Our target was the bacterial large ribosomal subunit protein uL24, with this sequence: MRRIRKGDAVAVISGAHKGATGKVLEVLVAKNRVRIEGVATVKRHLKPGRDQKVPQGGIIEKFGTIHMSNVLPIDPSTNKPTRVGFKTLEDGRKVRIAKRSGETLAE

Our starting binder was an antibody Fv, with these heavy and light variable domains: VH: QITLKESGPTLVKPTQTLTLTCTFSGFSASTDGMGISWIRQPPGKALEWLALILFNDSKFNNPSLKSRLTVTKDTSKNQVVLTMTNMDPVDTATYYCARDHPVYGLDYWGQGTLVTVSS VL: DIQMTQSPSSLSTSVGDRVTITCRASQGIENYLAWYQQKPGKAPKLLIYEASSLQSGVASRFSGSGSGTDFTFTISSLQPEDVATYFCQQGYKGLYTFGQGTKLEIK

Co-folded model of the target and the binder:
Amino acid sequence: MRRIRKGDAVAVISGAHKGATGKVLEVLVAKNRVRIEGVATVKRHLKPGRDQKVPQGGIIEKFGTIHMSNVLPIDPSTNKPTRVGFKTLEDGRKVRIAKRSGETLAE
Amino acid sequence: QITLKESGPTLVKPTQTLTLTCTFSGFSASTDGMGISWIRQPPGKALEWLALILFNDSKFNNPSLKSRLTVTKDTSKNQVVLTMTNMDPVDTATYYCARDHPVYGLDYWGQGTLVTVSS
Amino acid sequence: DIQMTQSPSSLSTSVGDRVTITCRASQGIENYLAWYQQKPGKAPKLLIYEASSLQSGVASRFSGSGSGTDFTFTISSLQPEDVATYFCQQGYKGLYTFGQGTKLEIK
């Protein structure tokens, strides 16, 4: 059960990007890192014809990765970063809960 | 370079509806977890939080005032609007808007606008 | 509703003195507490967030401590420009309440 998932609203709570917020675009499980929209922006030079999504090439912006230890999901019931717990529902499904509020986080 | 500014009437008669606009700049209206709070301060008295609207349209209201408050946003204009019904002389206060950041809280405030409720 | 009780309500002391202001929450709020400075005719200025974290651009003589219900704000060596009203604010569970403020003056 992972505490951070694609689509989560998250905040960076430590490190060089502390205070940044955004939506999780990608979870890099093997590296324990996440990619957050608008955070750790880097520029890449693409040659024309190299990428089907950007056939004309040029300079594009990509978002770098942030280690999961620096990131907490934002609890929608409080709008504050929260540590995550896990609860098993009566039907056997496991869900994430915000430890501060006790509310279920979206899946 | 982050700025917020309140605008609207400074004099309102009892029972009228107050409409205040917060115009902001220097941060993105599309940022998740960000929003605008409204806070008021009667002359010489404590601050009172009124409402928060997040840029994803989630809303939080002070429970004691929730029937009187409406908060809306227009992200294309970088504006948030507070509407407060049935104004009374006890609602005379300086009204502030502030950026509500999920980590930092109310980290940038407008200058405030004094609203007097009087006949 | 979480009530914030601030003490003292006013304080007069000398340049160079250590200043201590306290806030007590009516229930546990963990570290969801902020401290603000407000000068006459001006909007509040955030000094401390998350009970003890210094906001960017704020002088290091300001500090905060505490968790749960009891919180302390300290000015290590009072400066003339620190004359203001100081207040705490809790943000637990998405609702905000403010302390009544402490008016700080210089003798």

The site combined strands, carrying Ala9, Gly19, Thr21, Lys23 and Ile74, with loops, carrying Lys18, the stretch from Pro76 to Pro81, Arg100 and Glu103. Target residues have no prefix here, while binder residues take H: or L: for the heavy or light chain, numbered sequentially along each chain. Every structure and every verdict came from computation, and no affinity was measured. A script chose the swaps, and each variant was made from, and compared with, the best design so far, which I'll call the parent.

We began with L:Glu30→Thr/L:Tyr92→Asp/L:Tyr96→Asp, in CDR-L1 and CDR-L3. The starting design could not be placed reliably on the target, so I can't say what its residues touched. Within the binder, this change decreased predicted affinity for the target. The variant's placement was also uncertain, and no single swap could be blamed.

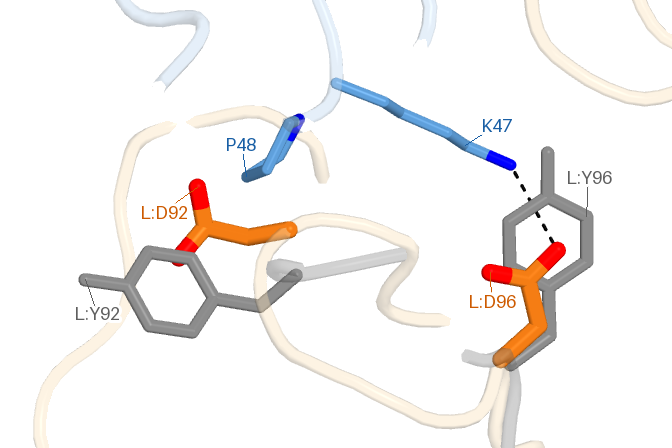
L:Tyr92→Asp/L:Tyr96→Asp near Lys47 and Pro48, with the parent laid onto the variant's pose, old side chains in gray, new ones in orange and target residues in blue. The close-ups each come from a single predicted structure, whose polar contacts are dashed; the text goes by what most predictions agree on, which may be fewer bonds.

Next came L:Tyr32→Asp, exchanging a CDR-L1 ring of unknown contacts for a short acid. For this binder, the swap was predicted to hinder binding. No dependable pose emerged to tell us why.

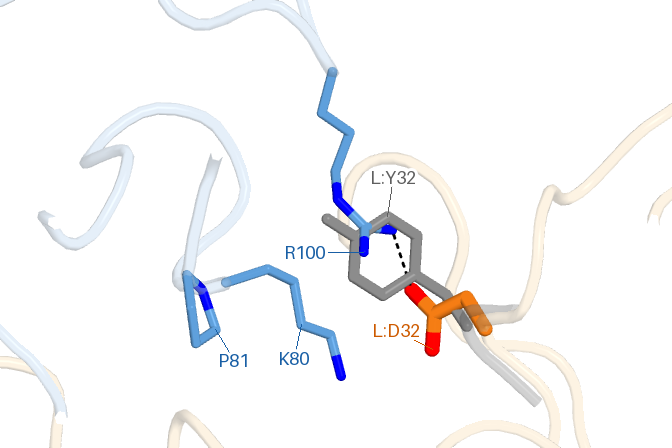
L:Tyr32→Asp, with Lys80, Pro81 and Arg100 of the target.

H:Ser58→Arg put a long, positive side chain into CDR-H2. There was reason to expect that it made binding neither appreciably stronger nor weaker. The pose remained unsettled, and the parent kept its serine.

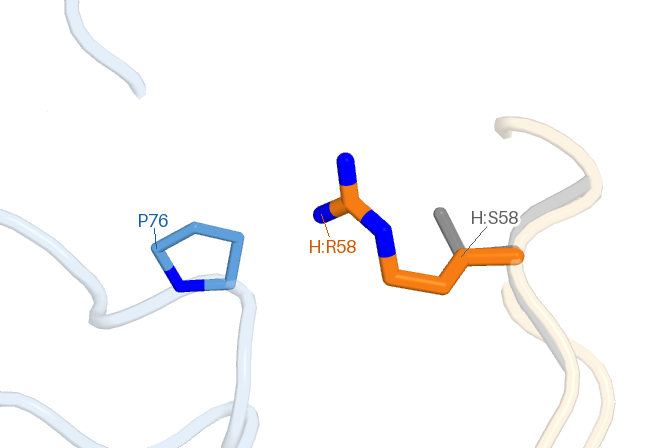
H:Ser58→Arg beside the target's Pro76.

L:Gly91→Asp added an acid to CDR-L3 where there had been no side chain. With it, the modelled binder gripped the target worse. Glycine fits spaces and backbone shapes that aspartate cannot, but without a trustworthy structure that explanation was only a guess.

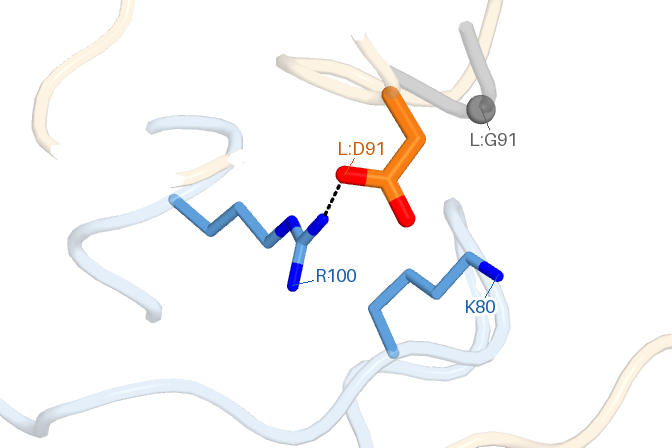
L:Gly91→Asp near the target's Lys80 and Arg100.

H:Gly105→Ser made a smaller addition at another glycine, in CDR-H3. This change lowered the binder's computed affinity. Again there were no reliable contacts to interpret, and the starting design remained the parent.

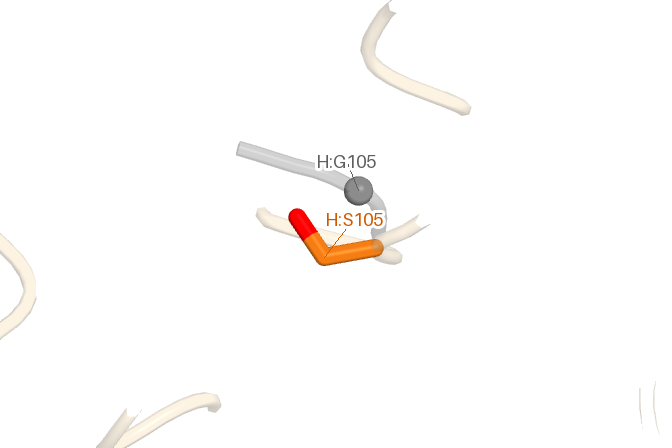
H:Gly105→Ser, with the parent laid onto the variant's pose and no target residue close enough to draw.

L:Tyr96→His revisited a CDR-L3 position, this time alone and with a smaller ring. For this binder, the swap was predicted to help binding, and the variant became the parent. We now had a pose we could read, yet L:His96 made no consistent contact with the target. This position usually lies where the heavy and light domains meet, so it may have acted indirectly, through the arrangement of the loops.

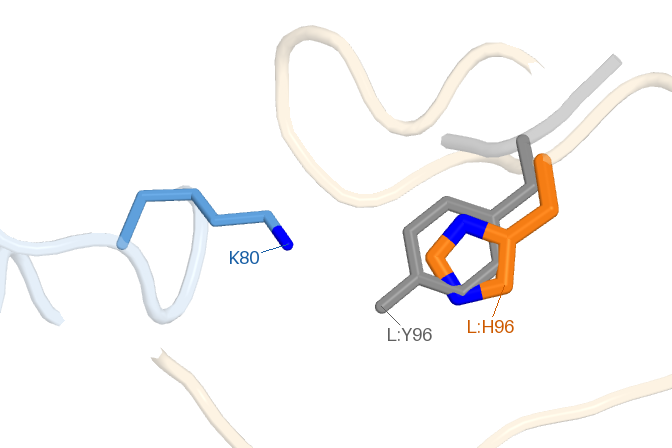
L:Tyr96→His, shown with the target's Lys80.

H:His101→Ser replaced a CDR-H3 histidine that lay against Gly19 and hydrogen-bonded to its backbone. There was reason to expect much weaker binding, and the variant lost its well-defined pose. A glycine leaves the target's backbone exposed, and serine was probably too short to both cover that patch and bond to it.

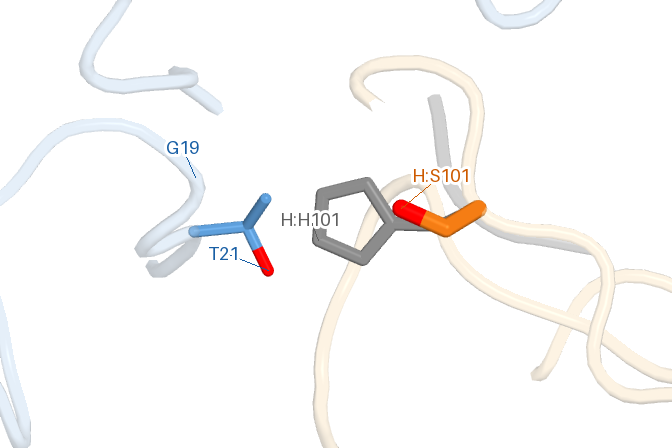
H:His101→Ser near Gly19 and Thr21, with the variant laid onto the parent's pose.

H:Phe55→Met changed a CDR-H2 residue that only grazed Ala9 and Asn79. With methionine, the binder was predicted to grip the target far worse, and it could no longer be placed with confidence. Such light contacts did not explain so large a loss. Perhaps the rigid ring supported its own loop in a way that a flexible chain could not.

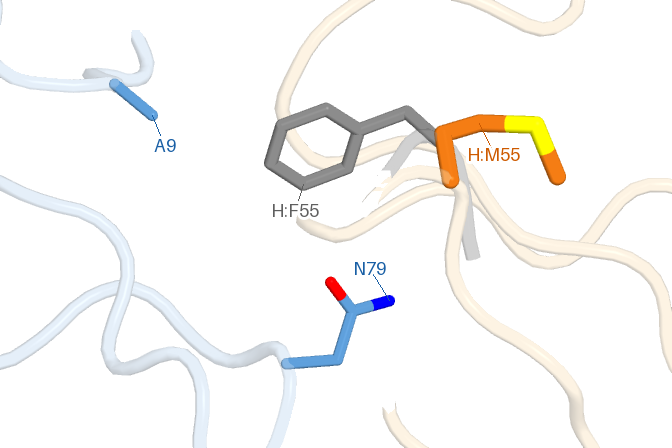
H:Phe55→Met beside the target's Ala9 and Asn79.

Then came H:Leu54→Glu/L:Tyr32→Leu/L:Gly94→Pro. In the parent, the CDR-H2 leucine rested on Asn79, the tyrosine leaned on Lys80, and the CDR-L3 glycine just reached Thr78. Together, the swaps sharply decreased predicted affinity and left no credible pose. A charge at a packed position, a lost ring and a constrained backbone were all plausible causes, which this variant could not separate.

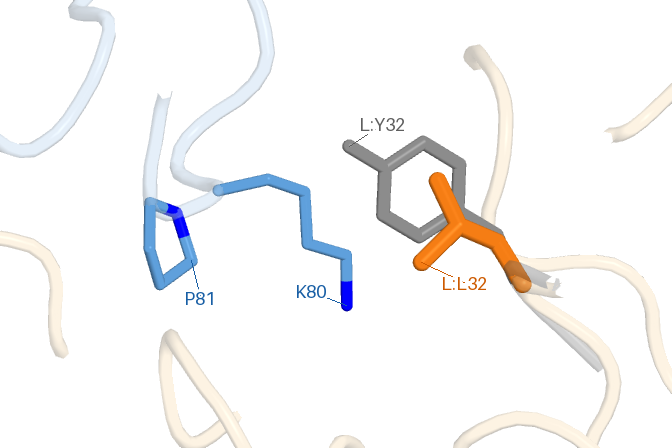
L:Tyr32→Leu near Lys80 and Pro81, with the variant laid onto the parent's pose.

H:His101→Tyr put a larger ring in place of the histidine bonded to Gly19. For this binder, the swap greatly hindered modelled binding, and the placement became unreliable. Since both a smaller and a larger hydrogen-bonding residue had fared badly, the likely requirement was histidine's particular size and the position of its ring nitrogens.

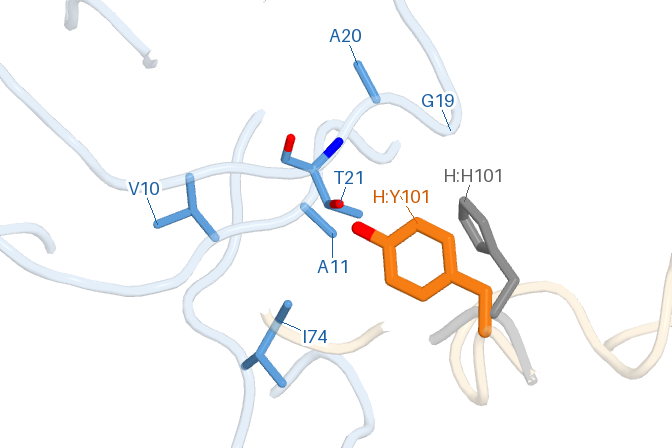
H:His101→Tyr among Ala11, Gly19, Thr21 and Ile74, with the variant laid onto the parent's pose.

L:Lys93→Tyr replaced a CDR-L3 lysine that sat against Thr78. We could expect this to make binding far weaker. There was no secure pose from which to read new contacts. The broad ring may have fitted poorly where a slender chain had lain, or the charge may have mattered.

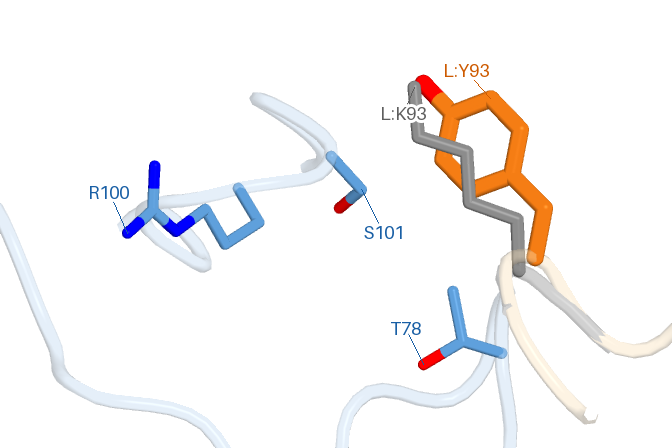
L:Lys93→Tyr near Thr78, Arg100 and Ser101, with the variant laid onto the parent's pose.

H:Met34→His/H:Pro102→Asn/H:Tyr104→Thr altered CDR-H1 and CDR-H3 together. The methionine had brushed Thr21, the proline had nestled against Thr21 and Ile74, and the tyrosine had covered Gly19 while hydrogen-bonding to the backbone of Lys18. With these swaps, the binder's predicted grip was far worse and its pose doubtful. I suspect the fit of CDR-H3 against the strands was disrupted, although none of the swaps was tried alone.

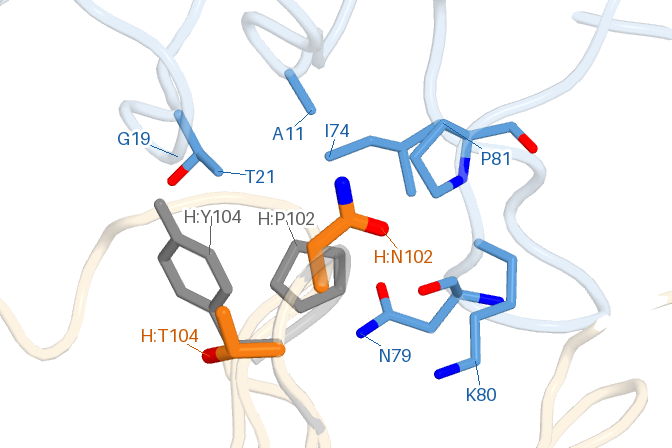
H:Pro102→Asn/H:Tyr104→Thr near Gly19, Thr21, Ile74 and Asn79, with the variant laid onto the parent's pose.

H:Phe60→Lys exchanged a CDR-H2 ring that pressed on Ser77 for a flexible, charged chain. Within the binder, this change increased computed affinity, and it was carried forward. The lysine made only glancing contact with Ser77 in this model, so the contacts did not readily explain the gain. A polar side chain may simply have suited this polar loop better than a hydrophobic ring.

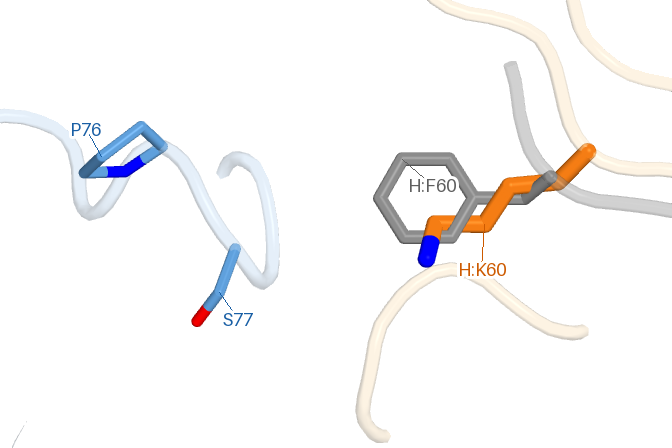
H:Phe60→Lys beside the target's Pro76 and Ser77.

H:Leu54→Ser/H:Tyr104→Asp/L:Gly94→Leu changed the leucine on Asn79, the tyrosine at Lys18 and Gly19, and the glycine skimming Thr78. For this binder, the combination was predicted to hinder binding, so the parent stayed. The pose shifted. H:Ser54 met Pro76 and hydrogen-bonded to its backbone, L:Leu94 lay on Thr78, H:Leu52 reached Thr78 and Asn79, and H:Phe55 settled on Ala9. However, H:Asp104 had no lasting partner, and L:Tyr32 came off Lys80. The new contacts apparently did not repay the loss of the old ones.

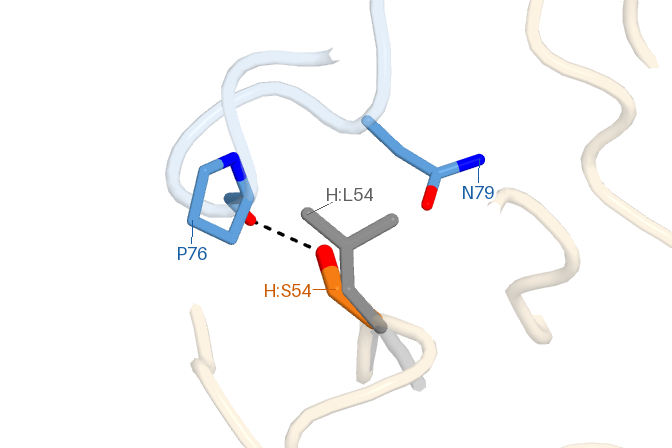
H:Leu54→Ser near Pro76 and Asn79, with the parent laid onto the variant's pose.

L:Tyr32→Asp then came up again. In the current parent, the tyrosine lay against Lys80 and Arg100 and hydrogen-bonded to the arginine. There was reason to expect that the swap made binding much stronger, and this variant became the parent. The aspartate formed salt bridges with both residues, a natural match for a positively charged patch. Remember that the same swap had been unfavorable in the starting design. Presumably the acid paid off only once the rest of the binder held it opposite those charges.

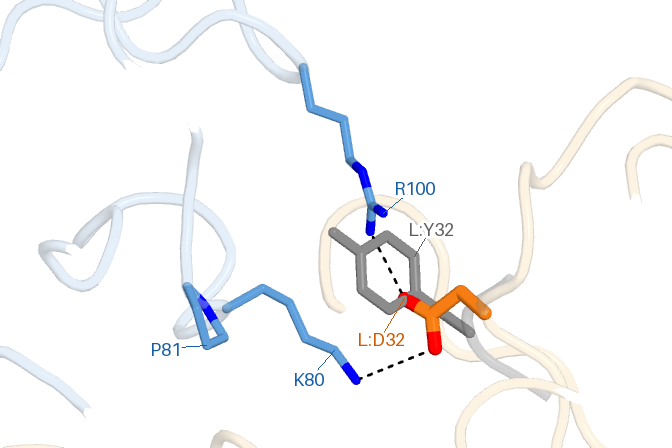
L:Tyr32→Asp beside the target's Lys80, Pro81 and Arg100.

H:Met34→Tyr enlarged the CDR-H1 residue that lightly touched Thr21. With it, the modelled binder gripped the target worse, and the methionine stayed. The tyrosine actually made fuller contact with Thr21, so the contacts alone did not account for the result. Its bulk may have crowded nearby CDR-H3.

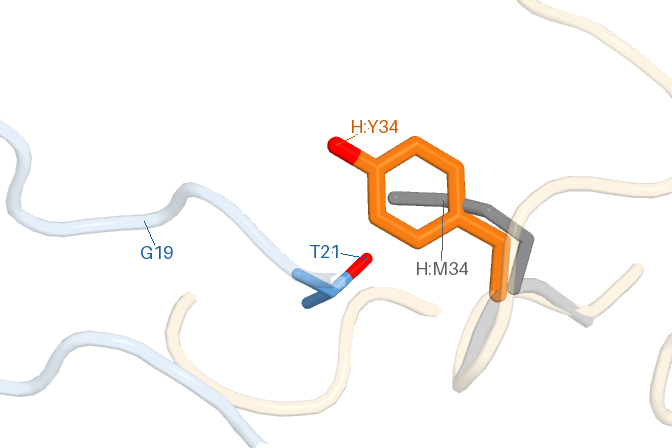
H:Met34→Tyr near the target's Gly19 and Thr21.

H:Ala29→Leu/H:Ser58→Arg/H:Asp100→Ile changed each heavy-chain CDR. The alanine and serine had no persistent target contacts, and the aspartate only skimmed Asn79. This change raised the binder's predicted affinity, and all three swaps were carried forward. H:Arg58 lay along Pro76 and formed a salt bridge with Glu103, while H:Leu29 stayed off the target and H:Ile100 still only skimmed Asn79. Elsewhere, H:Asp32 and H:Asn56 gained hydrogen bonds to the backbones of Lys23 and Pro76, respectively. The arginine offered the most visible explanation, but alone it had been neutral in the starting design, and its companions may have helped by shaping the loops.

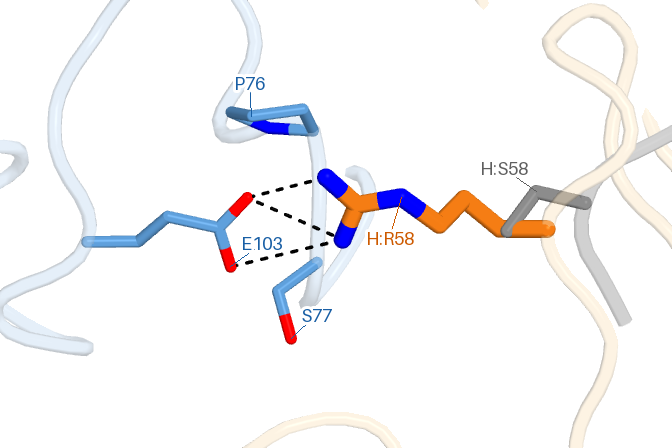
H:Ser58→Arg with the target's Pro76, Ser77 and Glu103.

H:Arg58→Ser/L:Asp32→Tyr/L:Lys93→Val replaced the arginine paired with Glu103, the aspartate paired with Lys80 and Arg100, and a lysine that now just brushed Thr78 and Arg100. For this binder, the swaps hindered computed binding, and the parent was kept. The serine made no stable contact, the tyrosine lay on Lys80 and Arg100 with a hydrogen bond to the latter, and the valine grazed Thr78. L:Glu30 gained contact with Arg100, but H:Asp32 and H:Asn56 lost their recently formed hydrogen bonds. Giving up the salt bridges was the likeliest cost, though the valine could have contributed.

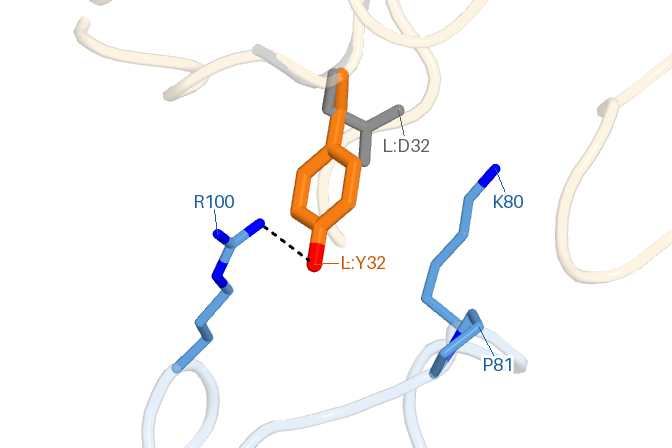
L:Asp32→Tyr near the target's Lys80, Pro81 and Arg100.

The best design overall therefore carried H:Ala29→Leu/H:Ser58→Arg/H:Phe60→Lys/H:Asp100→Ile/L:Tyr32→Asp/L:Tyr96→His. It was predicted to bind far better than the start, through a confidently modelled interface.

Its sequence was: VH: QITLKESGPTLVKPTQTLTLTCTFSGFSLSTDGMGISWIRQPPGKALEWLALILFNDRKKNNPSLKSRLTVTKDTSKNQVVLTMTNMDPVDTATYYCARIHPVYGLDYWGQGTLVTVSS VL: DIQMTQSPSSLSTSVGDRVTITCRASQGIENDLAWYQQKPGKAPKLLIYEASSLQSGVASRFSGSGSGTDFTFTISSLQPEDVATYFCQQGYKGLHTFGQGTKLEIK

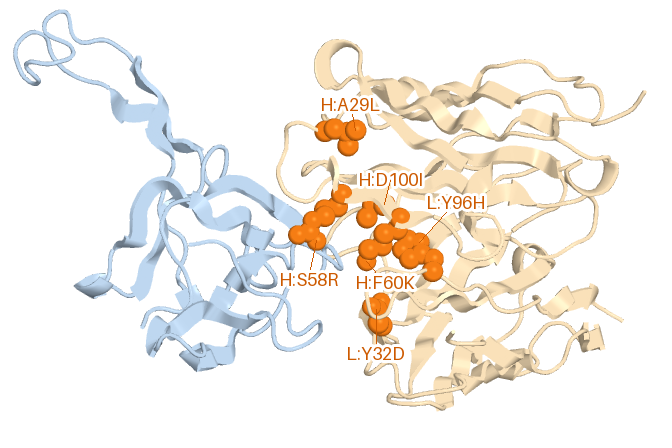
The whole final complex, with the target in pale blue, the binder in pale orange and side chains that differ from the start as orange spheres.

So what did this target want? Around Lys18 and the neighboring strands, the predictions favored rings that fitted closely: H:His101 and H:Tyr104 over Gly19, hydrogen-bonded to the backbones of Gly19 and Lys18, respectively, and H:Pro102 against Thr21 and Ile74. The framework residue L:Tyr49 also held Lys18.

At the charged residues, they favored opposite charges, most clearly a short acid at L:Asp32 for Lys80 and Arg100. In the final model, the heavy chain's H:Asp32 likewise paired with Lys23, and the long, basic H:Arg58 with Glu103. Along the Pro76 loop, polar side chains found backbone partners, H:Asn56 at Pro76 and H:Lys60, by then, at Ser77, while H:Leu54 and the backbone of H:Gly33 held Asn79. Behind these contacts, the predictions preferred L:His96 and H:Phe55, although they touched the target little or not at all.

They argued against replacing H:His101, stripping the rings from CDR-H3, putting tyrosine in place of H:Met34 or L:Lys93, and trading away established salt bridges. Extra contact alone was no guarantee of better predicted binding, and the matching charges were favored only once the binder had a settled pose from which to present them.